How can a binder cover exposed hydrophobic side chains while accommodating the charges beside them? That was the problem posed by this site on a DUF7455 domain-containing protein from Dactylosporangium. Nothing here was measured in an experiment: structures and binding effects alike were computational predictions.

The target sequence: MTPMLISRPAVESVPELVGERCDSCGAAAKAVVTFGDAGDLAFCGHHAKKFGDRISATADKVIVEQGFDWR

The starting nanobody: QVQLQESGGGLVQAGGSLRLSCAASGYIDDIILMGWYRQAPGKEREFVAAIFIFGRTNYADSVKGRFTISRDNAKNTVYLQMNSLKPEDTAVYYCAALLAGGRNSYYWGQGTQVTVSS

A model of the two together, with the target as the first chain:
């Protein structure tokens, strides 16, 4: 197996995102994307898929709910 | 390929207020957030405030309750309303924009001096 270079941010899974609301629509969040000191954005499943590739290329970290394919 | 122009800096007495503006031009469609950082002499540049494309805001603890960031989407301009200013707020304030699509895609303005006298 050849090691792969990871060009994406670190991705972590958690069992459940609690208390997070989608910044686009207000629904329960499935993913949180972190941008250093500036803070983060939270997305529901729909908006995580809609915006995920463009935003994740710039983020420091992505935290997803376990079992959700955010891309 | 984004240009950022700050304005509104100056000299103000402690307890006073200033409003900074940052106008973005050029290739602005991919901006994820805009914000403000500051750097005092002999210190590292530090985060002050940010506003994200959907309106979420974030503030450094040292400015919460005193500073308010806002955006006029029609003008692609971000404002920092600074109230209850203290001498420790004295710094060069830099506007920053983060663009989607690549790592380290931060763009910086030239900076505007804010000086708070007692």
């Amino acid at each position: 197996m050849t090691p792969m270079l990871i060009s994406r941010p670190a991705v972590e899974s958690v069992p459940e995102l609690v208390g997070e609301r989608c910044d686009s629509c207000g629904a329960a969040a499935k993913a949180v994307v972190t941008f250093g000191d500036a803070g983060d954005l939270a997305f529901c499943g729909h908006h995580a898929k809609k915006f995920g590739d463009r935003i994740s290329a710039t983020a420091d970290k992505v935290i997803v709910e376990q079992g959700f394919d955010w891309r | 390929q984004v240009q950022l122009q700050e304005s509104g800096g100056g000299l103000v007495q402690a307890g006073g207020s200033l409003r900074l503006s940052c106008a973005a031009s050029g290739y602005i469609d991919d901006i994820i957030l805009m914000g403000w950082y500051r750097q005092a002499p002999g210190k590292e540049r530090e985060f002050v405030a940010a506003i994200f494309i959907f309106g979420r805001t974030n503030y450094a603890d040292s400015v919460k309750g005193r500073f308010t960031i806002s955006r006029d989407n029609a003008k692609n301009t971000v404002y920092l309303q600074m109230n209850s200013l203290k001498p420790e707020d004295t710094a060069v304030y830099y506007c920053a924009a983060l663009l989607a699509g690549g790592r380290n895609s931060y763009y910086w303005g030239q900076g505007t001096q804010v000086t708070v006298s007692s």

Numbering ran sequentially along each chain, without an antibody scheme. Each variant was built on the reference, the best design up to that point.

## Variant 1: positions 52 and 54

We began in CDR2, with F to Q at position 52 and F to G at position 54. F52 had rested on target F35 and A38 through L41, and F54 on target D23, S24, F43 and F51. Once both substitutions were made, the predicted interaction was severely undermined. No reliable pose emerged, perhaps because so much hydrophobic surface went at once.

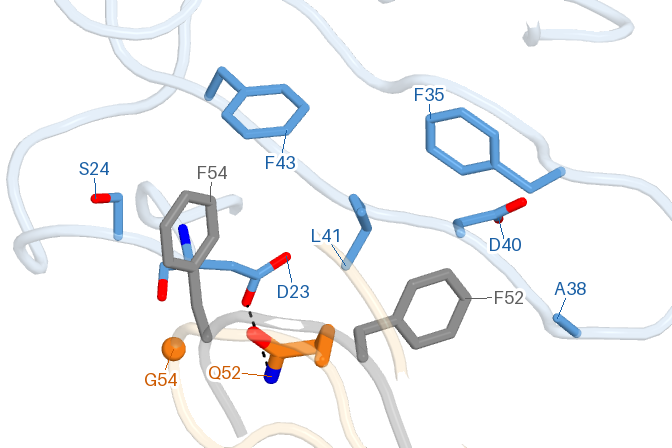
Substitutions at 52 and 54 near target F35 and F43, with old side chains gray, new ones orange and target residues blue. The close-ups each come from a single predicted structure, whose polar contacts are dashed; some don't hold up in repeat predictions, and the text doesn't count them.

## Variant 2: positions 32, 33 and 52

Next came I to W at position 32, L to F at position 33 and F to L at position 52. All three originals touched target F35, with I32 also reaching target T58. Applied to the reference, the trio favored predicted binding and was carried forward.

W32 spread across target F35, L41, F43, F51, R54 and I55 and hydrogen-bonded to T58. F33 kept its predecessor's partners, while L52 retained only target L41. Binder D30 gained a salt bridge to target R54, and binder R56 lost one to target D40. The broad indole plausibly suited this hydrophobic patch, though the substitutions shared the credit.

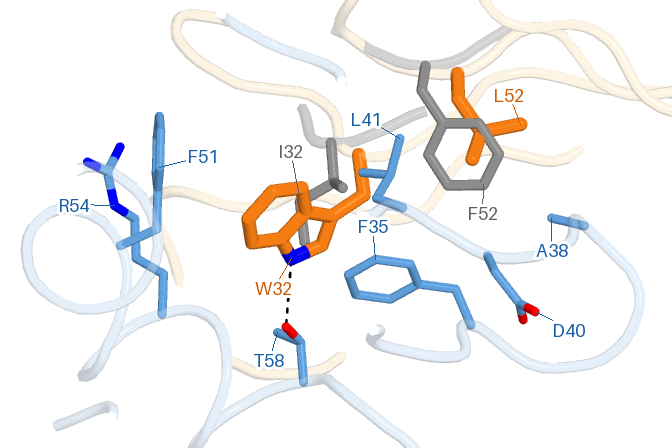
I to W at 32 and F to L at 52, near target F35, L41 and F51.

## Variant 3: position 56

Binder R56 paired with target D23 and hydrogen-bonded to the D40 backbone. Here R to H at position 56 was evaluated, and the result was a looser predicted binder. Histidine held no lasting contact, probably lacking arginine's reach and dependable charge.

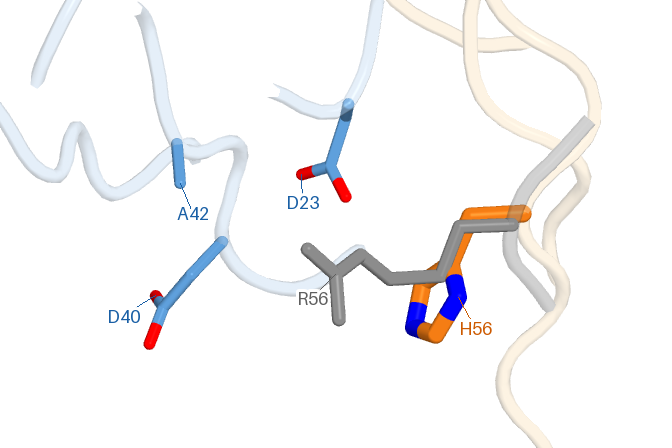
R to H at 56, near target D23 and D40.

## Variant 4: position 33

Binder F33 lay against target F35 and A38. Once F to N at position 33 was made, the modelled interaction was weakened. Asparagine only grazed those residues, and binder W32 lost its hydrogen bond. A small amide seemed poor cover for this nonpolar surface.

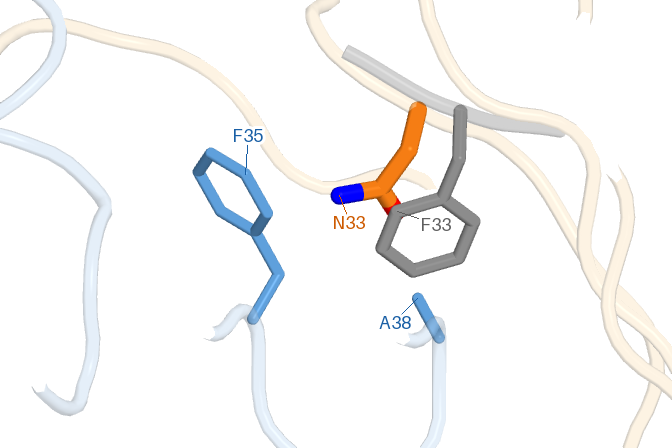
F to N at 33, beside target F35 and A38.

## Variant 5: positions 33, 56 and 100

This variant combined F to T at position 33, R to Q at position 56 and A to F at position 100. The first two held the contacts we just saw, while A100 brushed target R54. Together they strongly disfavored predicted binding. No dependable pose remained, plausibly because two sensitive positions had changed.

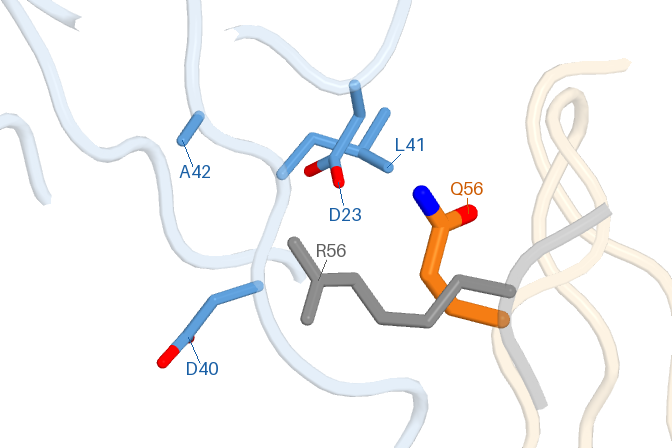
R to Q at 56, near target D23 and D40.

## Variant 6: position 52

We then came to L to H at position 52, where leucine touched target L41. The resulting binder was predicted to be looser. Histidine still met L41, but binder D30 lost its salt bridge. A polar ring may have been a poorer partner for that leucine.

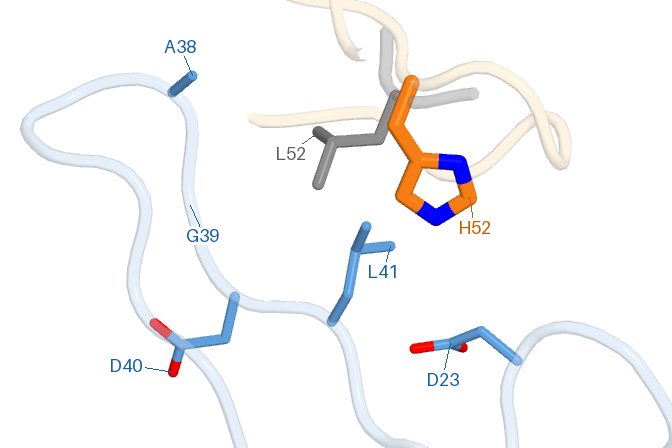
L to H at 52, beside target L41.

## Variant 7: positions 30, 58 and 104

The substitutions were D to N at position 30, N to R at position 58 and N to E at position 104. D30 had paired with target R54, N58 had bonded to the target's D37 backbone, and N104 had no regular partner. Once they were made, the computed interaction was undermined. The pose was too uncertain to say why.

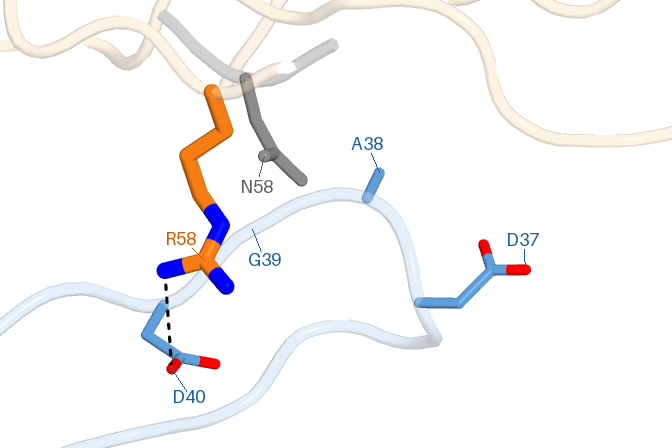
N to R at 58, near target D37 and A38.

## Variant 8: position 54

Binder F54 still lay against target D23, S24, F43 and F51. Applied to the reference, F to H at position 54 strongly favored predicted binding, and this became the new reference.

Histidine touched target D23 and hydrogen-bonded to its backbone, something phenylalanine's ring cannot do, which likely suited this polar edge. Elsewhere, binder L52, L98 and L99 gained contacts with target G39, T58 and R54, respectively, while the binder's D30 salt bridge and W32 hydrogen bond disappeared.

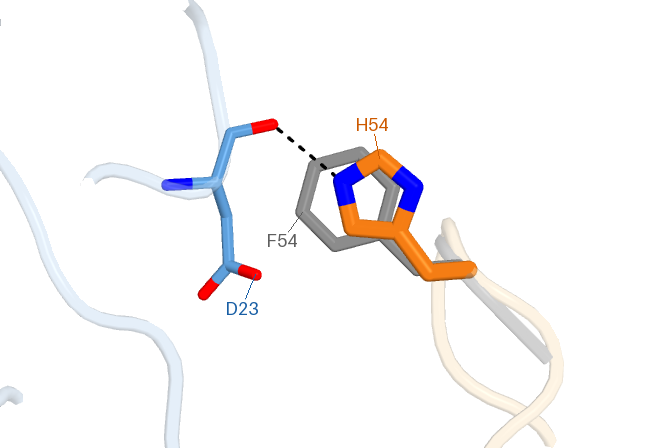
F to H at 54 beside target D23, with the old binder laid onto the new pose.

## Variant 9: position 106

In CDR3, Y to G at position 106 removed a ring that leaned on target T58. The resulting binder was predicted to be about as tight as the reference. Glycine offered no lasting contact, but binder L52 gained target D40 and L41, and binder G101 bonded to target R54, possibly compensating. The reference kept its tyrosine.

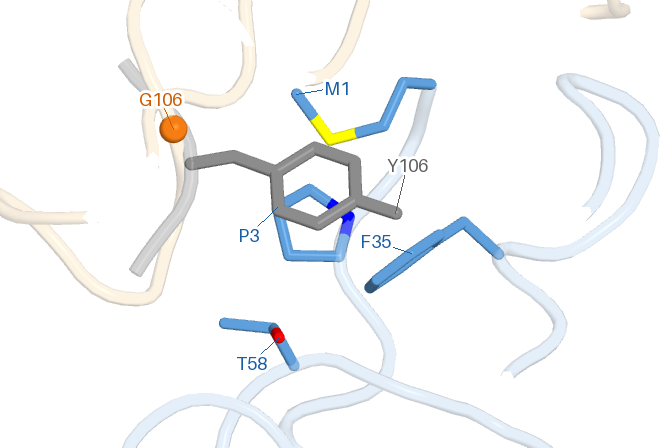
Y to G at 106, near target T58.

## Variant 10: positions 52, 53 and 105

Here we had L to A at position 52, I to Y at position 53 and S to G at position 105. L52 had rested on target G39, while the others merely skimmed the target. Once all three were made, the predicted interaction was greatly weakened. A52 scarcely reached target L41, and binder N58 lost target A38. Shrinking residue 52 may have unsettled CDR2, though that was not isolated.

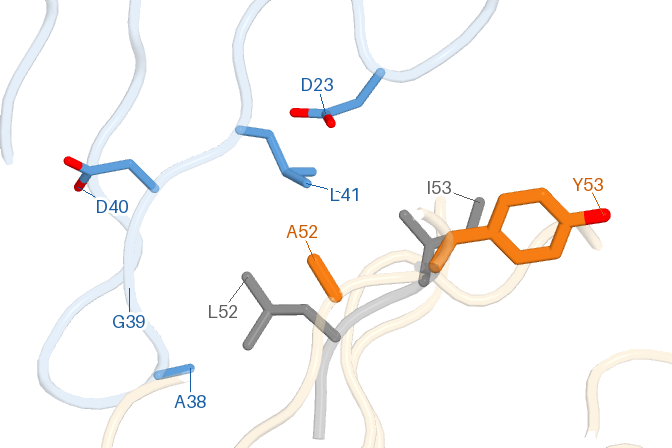
L to A at 52 and I to Y at 53, near target D23 and L41.

## Variant 11: position 52

L to Y at position 52 enlarged the side chain facing target G39. Applied to the reference, it heavily disfavored predicted binding. No trustworthy pose was found, so crowding by the phenol ring was only a guess.

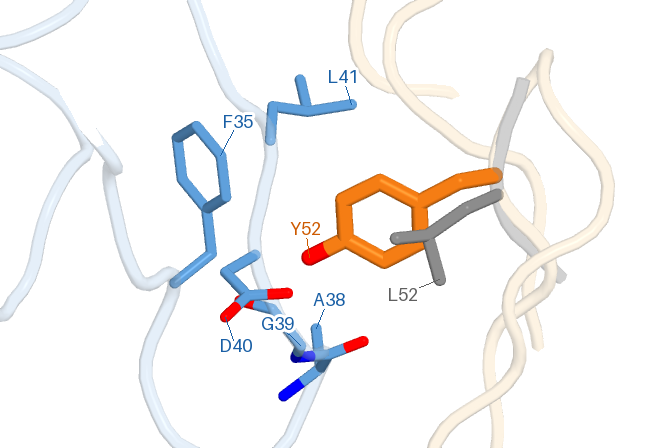
L to Y at 52, near target G39 and L41.

## Variant 12: position 52

L to I at position 52 simply moved a branch on the side chain touching target G39. The result was a looser binder in the prediction. Isoleucine kept that contact, and binder I53 gained target D23, so the contacts did not explain the decline.

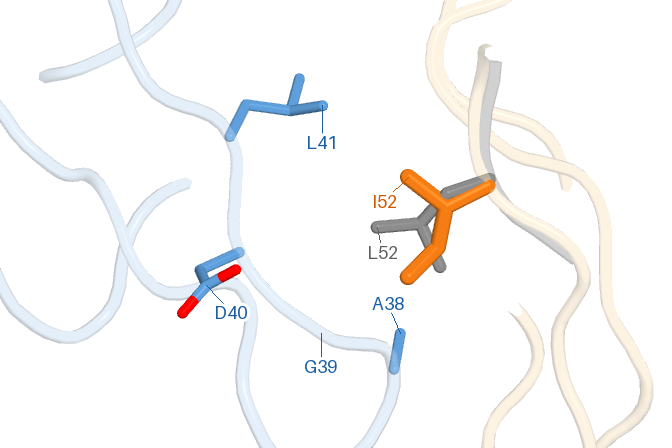
L to I at 52, beside target G39.

## Variant 13: positions 50, 98 and 100

This variant joined A to M at position 50, L to E at position 98 and A to S at position 100. On the target, A50 had touched A38, L98 had covered F35 and T58, and A100 had met F51 and R54. With these substitutions made, the modelled interaction was badly undermined.

M50 kept its partner and E98 formed a salt bridge with target R54, but S100 hardly touched the target. The new charge pair apparently could not repay the lost nonpolar packing.

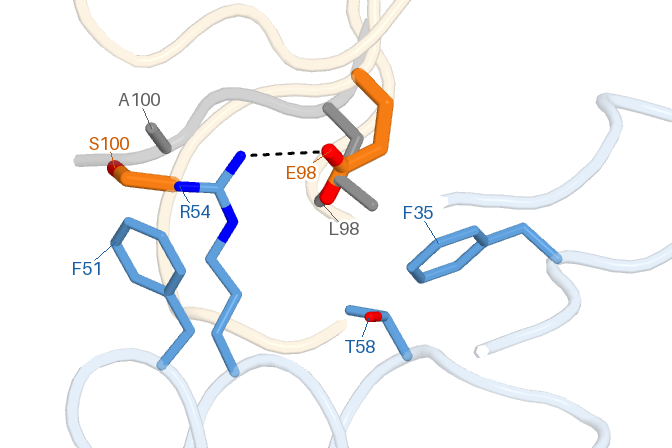
L to E at 98 and A to S at 100, near target F35 and R54.

## Variant 14: position 32

Binder W32 spanned target F35, L41, F43, F51 and R54. Applied alone, W to I at position 32 sharply disfavored predicted binding, leaving no credible pose. This reversal supported the idea that the patch needed tryptophan's breadth.

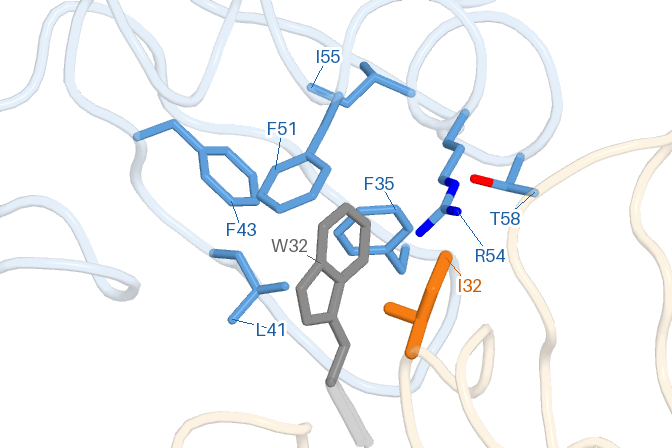
W to I at 32, among target F35, F43 and F51.

## Variant 15: positions 54 and 103

Under evaluation were H to F at position 54 and R to G at position 103. H54 had bonded to target D23, and the R103 backbone to target R54. The resulting binder was predicted to be far looser.

The pose shifted, F54 regained its old partners, and G103 lost touch. Losing both hydrogen bonds probably mattered, though the substitutions' shares could not be separated.

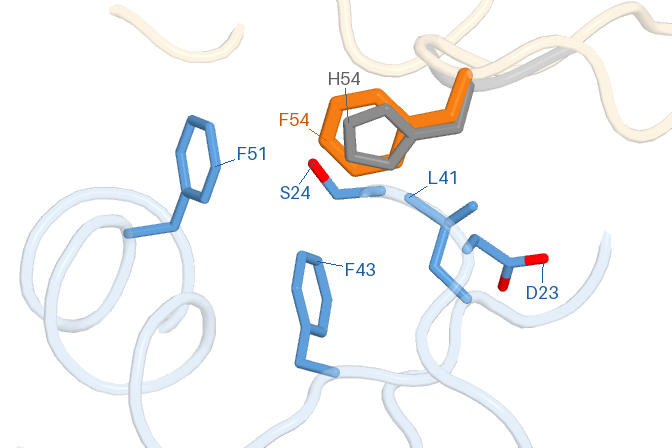
H to F at 54 near target D23 and F43, with the old binder laid onto the new pose.

## Variant 16: positions 28 and 104

I to T at position 28 accompanied N to Y at position 104. I28 had no stable contact, while N104 touched target D53 and hydrogen-bonded to target R54. Once both were made, the predicted interaction was strengthened, and both were kept.

T28 stayed unengaged. Y104 gave up the hydrogen bond but lay along target D53, R54 and A57, and binder L52 added target D40 and L41. Wider coverage of the helix was a plausible reason, although neither substitution was tested alone.

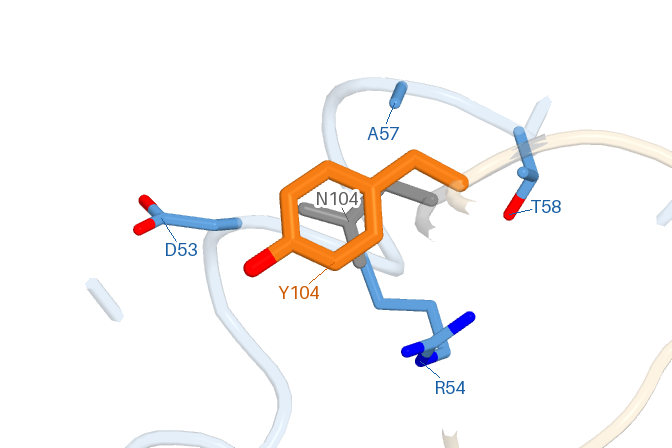
N to Y at 104, beside target D53, R54 and A57.

## What the predictions favored

Variant 16 was the best overall, with a confidently modelled interface and far better predicted binding than the start. It carried T28, W32, F33, L52, H54 and Y104.

Its sequence: QVQLQESGGGLVQAGGSLRLSCAASGYTDDIWFMGWYRQAPGKEREFVAAILIHGRTNYADSVKGRFTISRDNAKNTVYLQMNSLKPEDTAVYYCAALLAGGRYSYYWGQGTQVTVSS

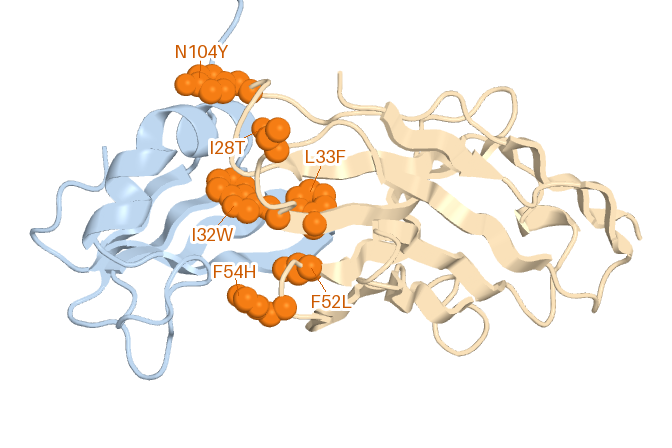
The final complex, with the target pale blue, the binder pale orange and side chains differing from the start as orange spheres.

So what did this target want? The predictions favored aromatics at binder positions 32 and 33, over the hydrophobic patch around target F35, and leucine at binder position 52. At the polar edge near target D23, they favored a hydrogen-bonding histidine at position 54 and a long, positive arginine at position 56. In CDR3, the best model placed nonpolar L98 and A100 on the patch, laid Y104 along the helix, and held target R54 through backbone hydrogen bonds.

The predictions argued against shrinking binder W32, making position 33 small and polar, shortening R56, or putting histidine, isoleucine or tyrosine at position 52. More tentatively, they also disfavored trading CDR3's nonpolar packing for a salt bridge.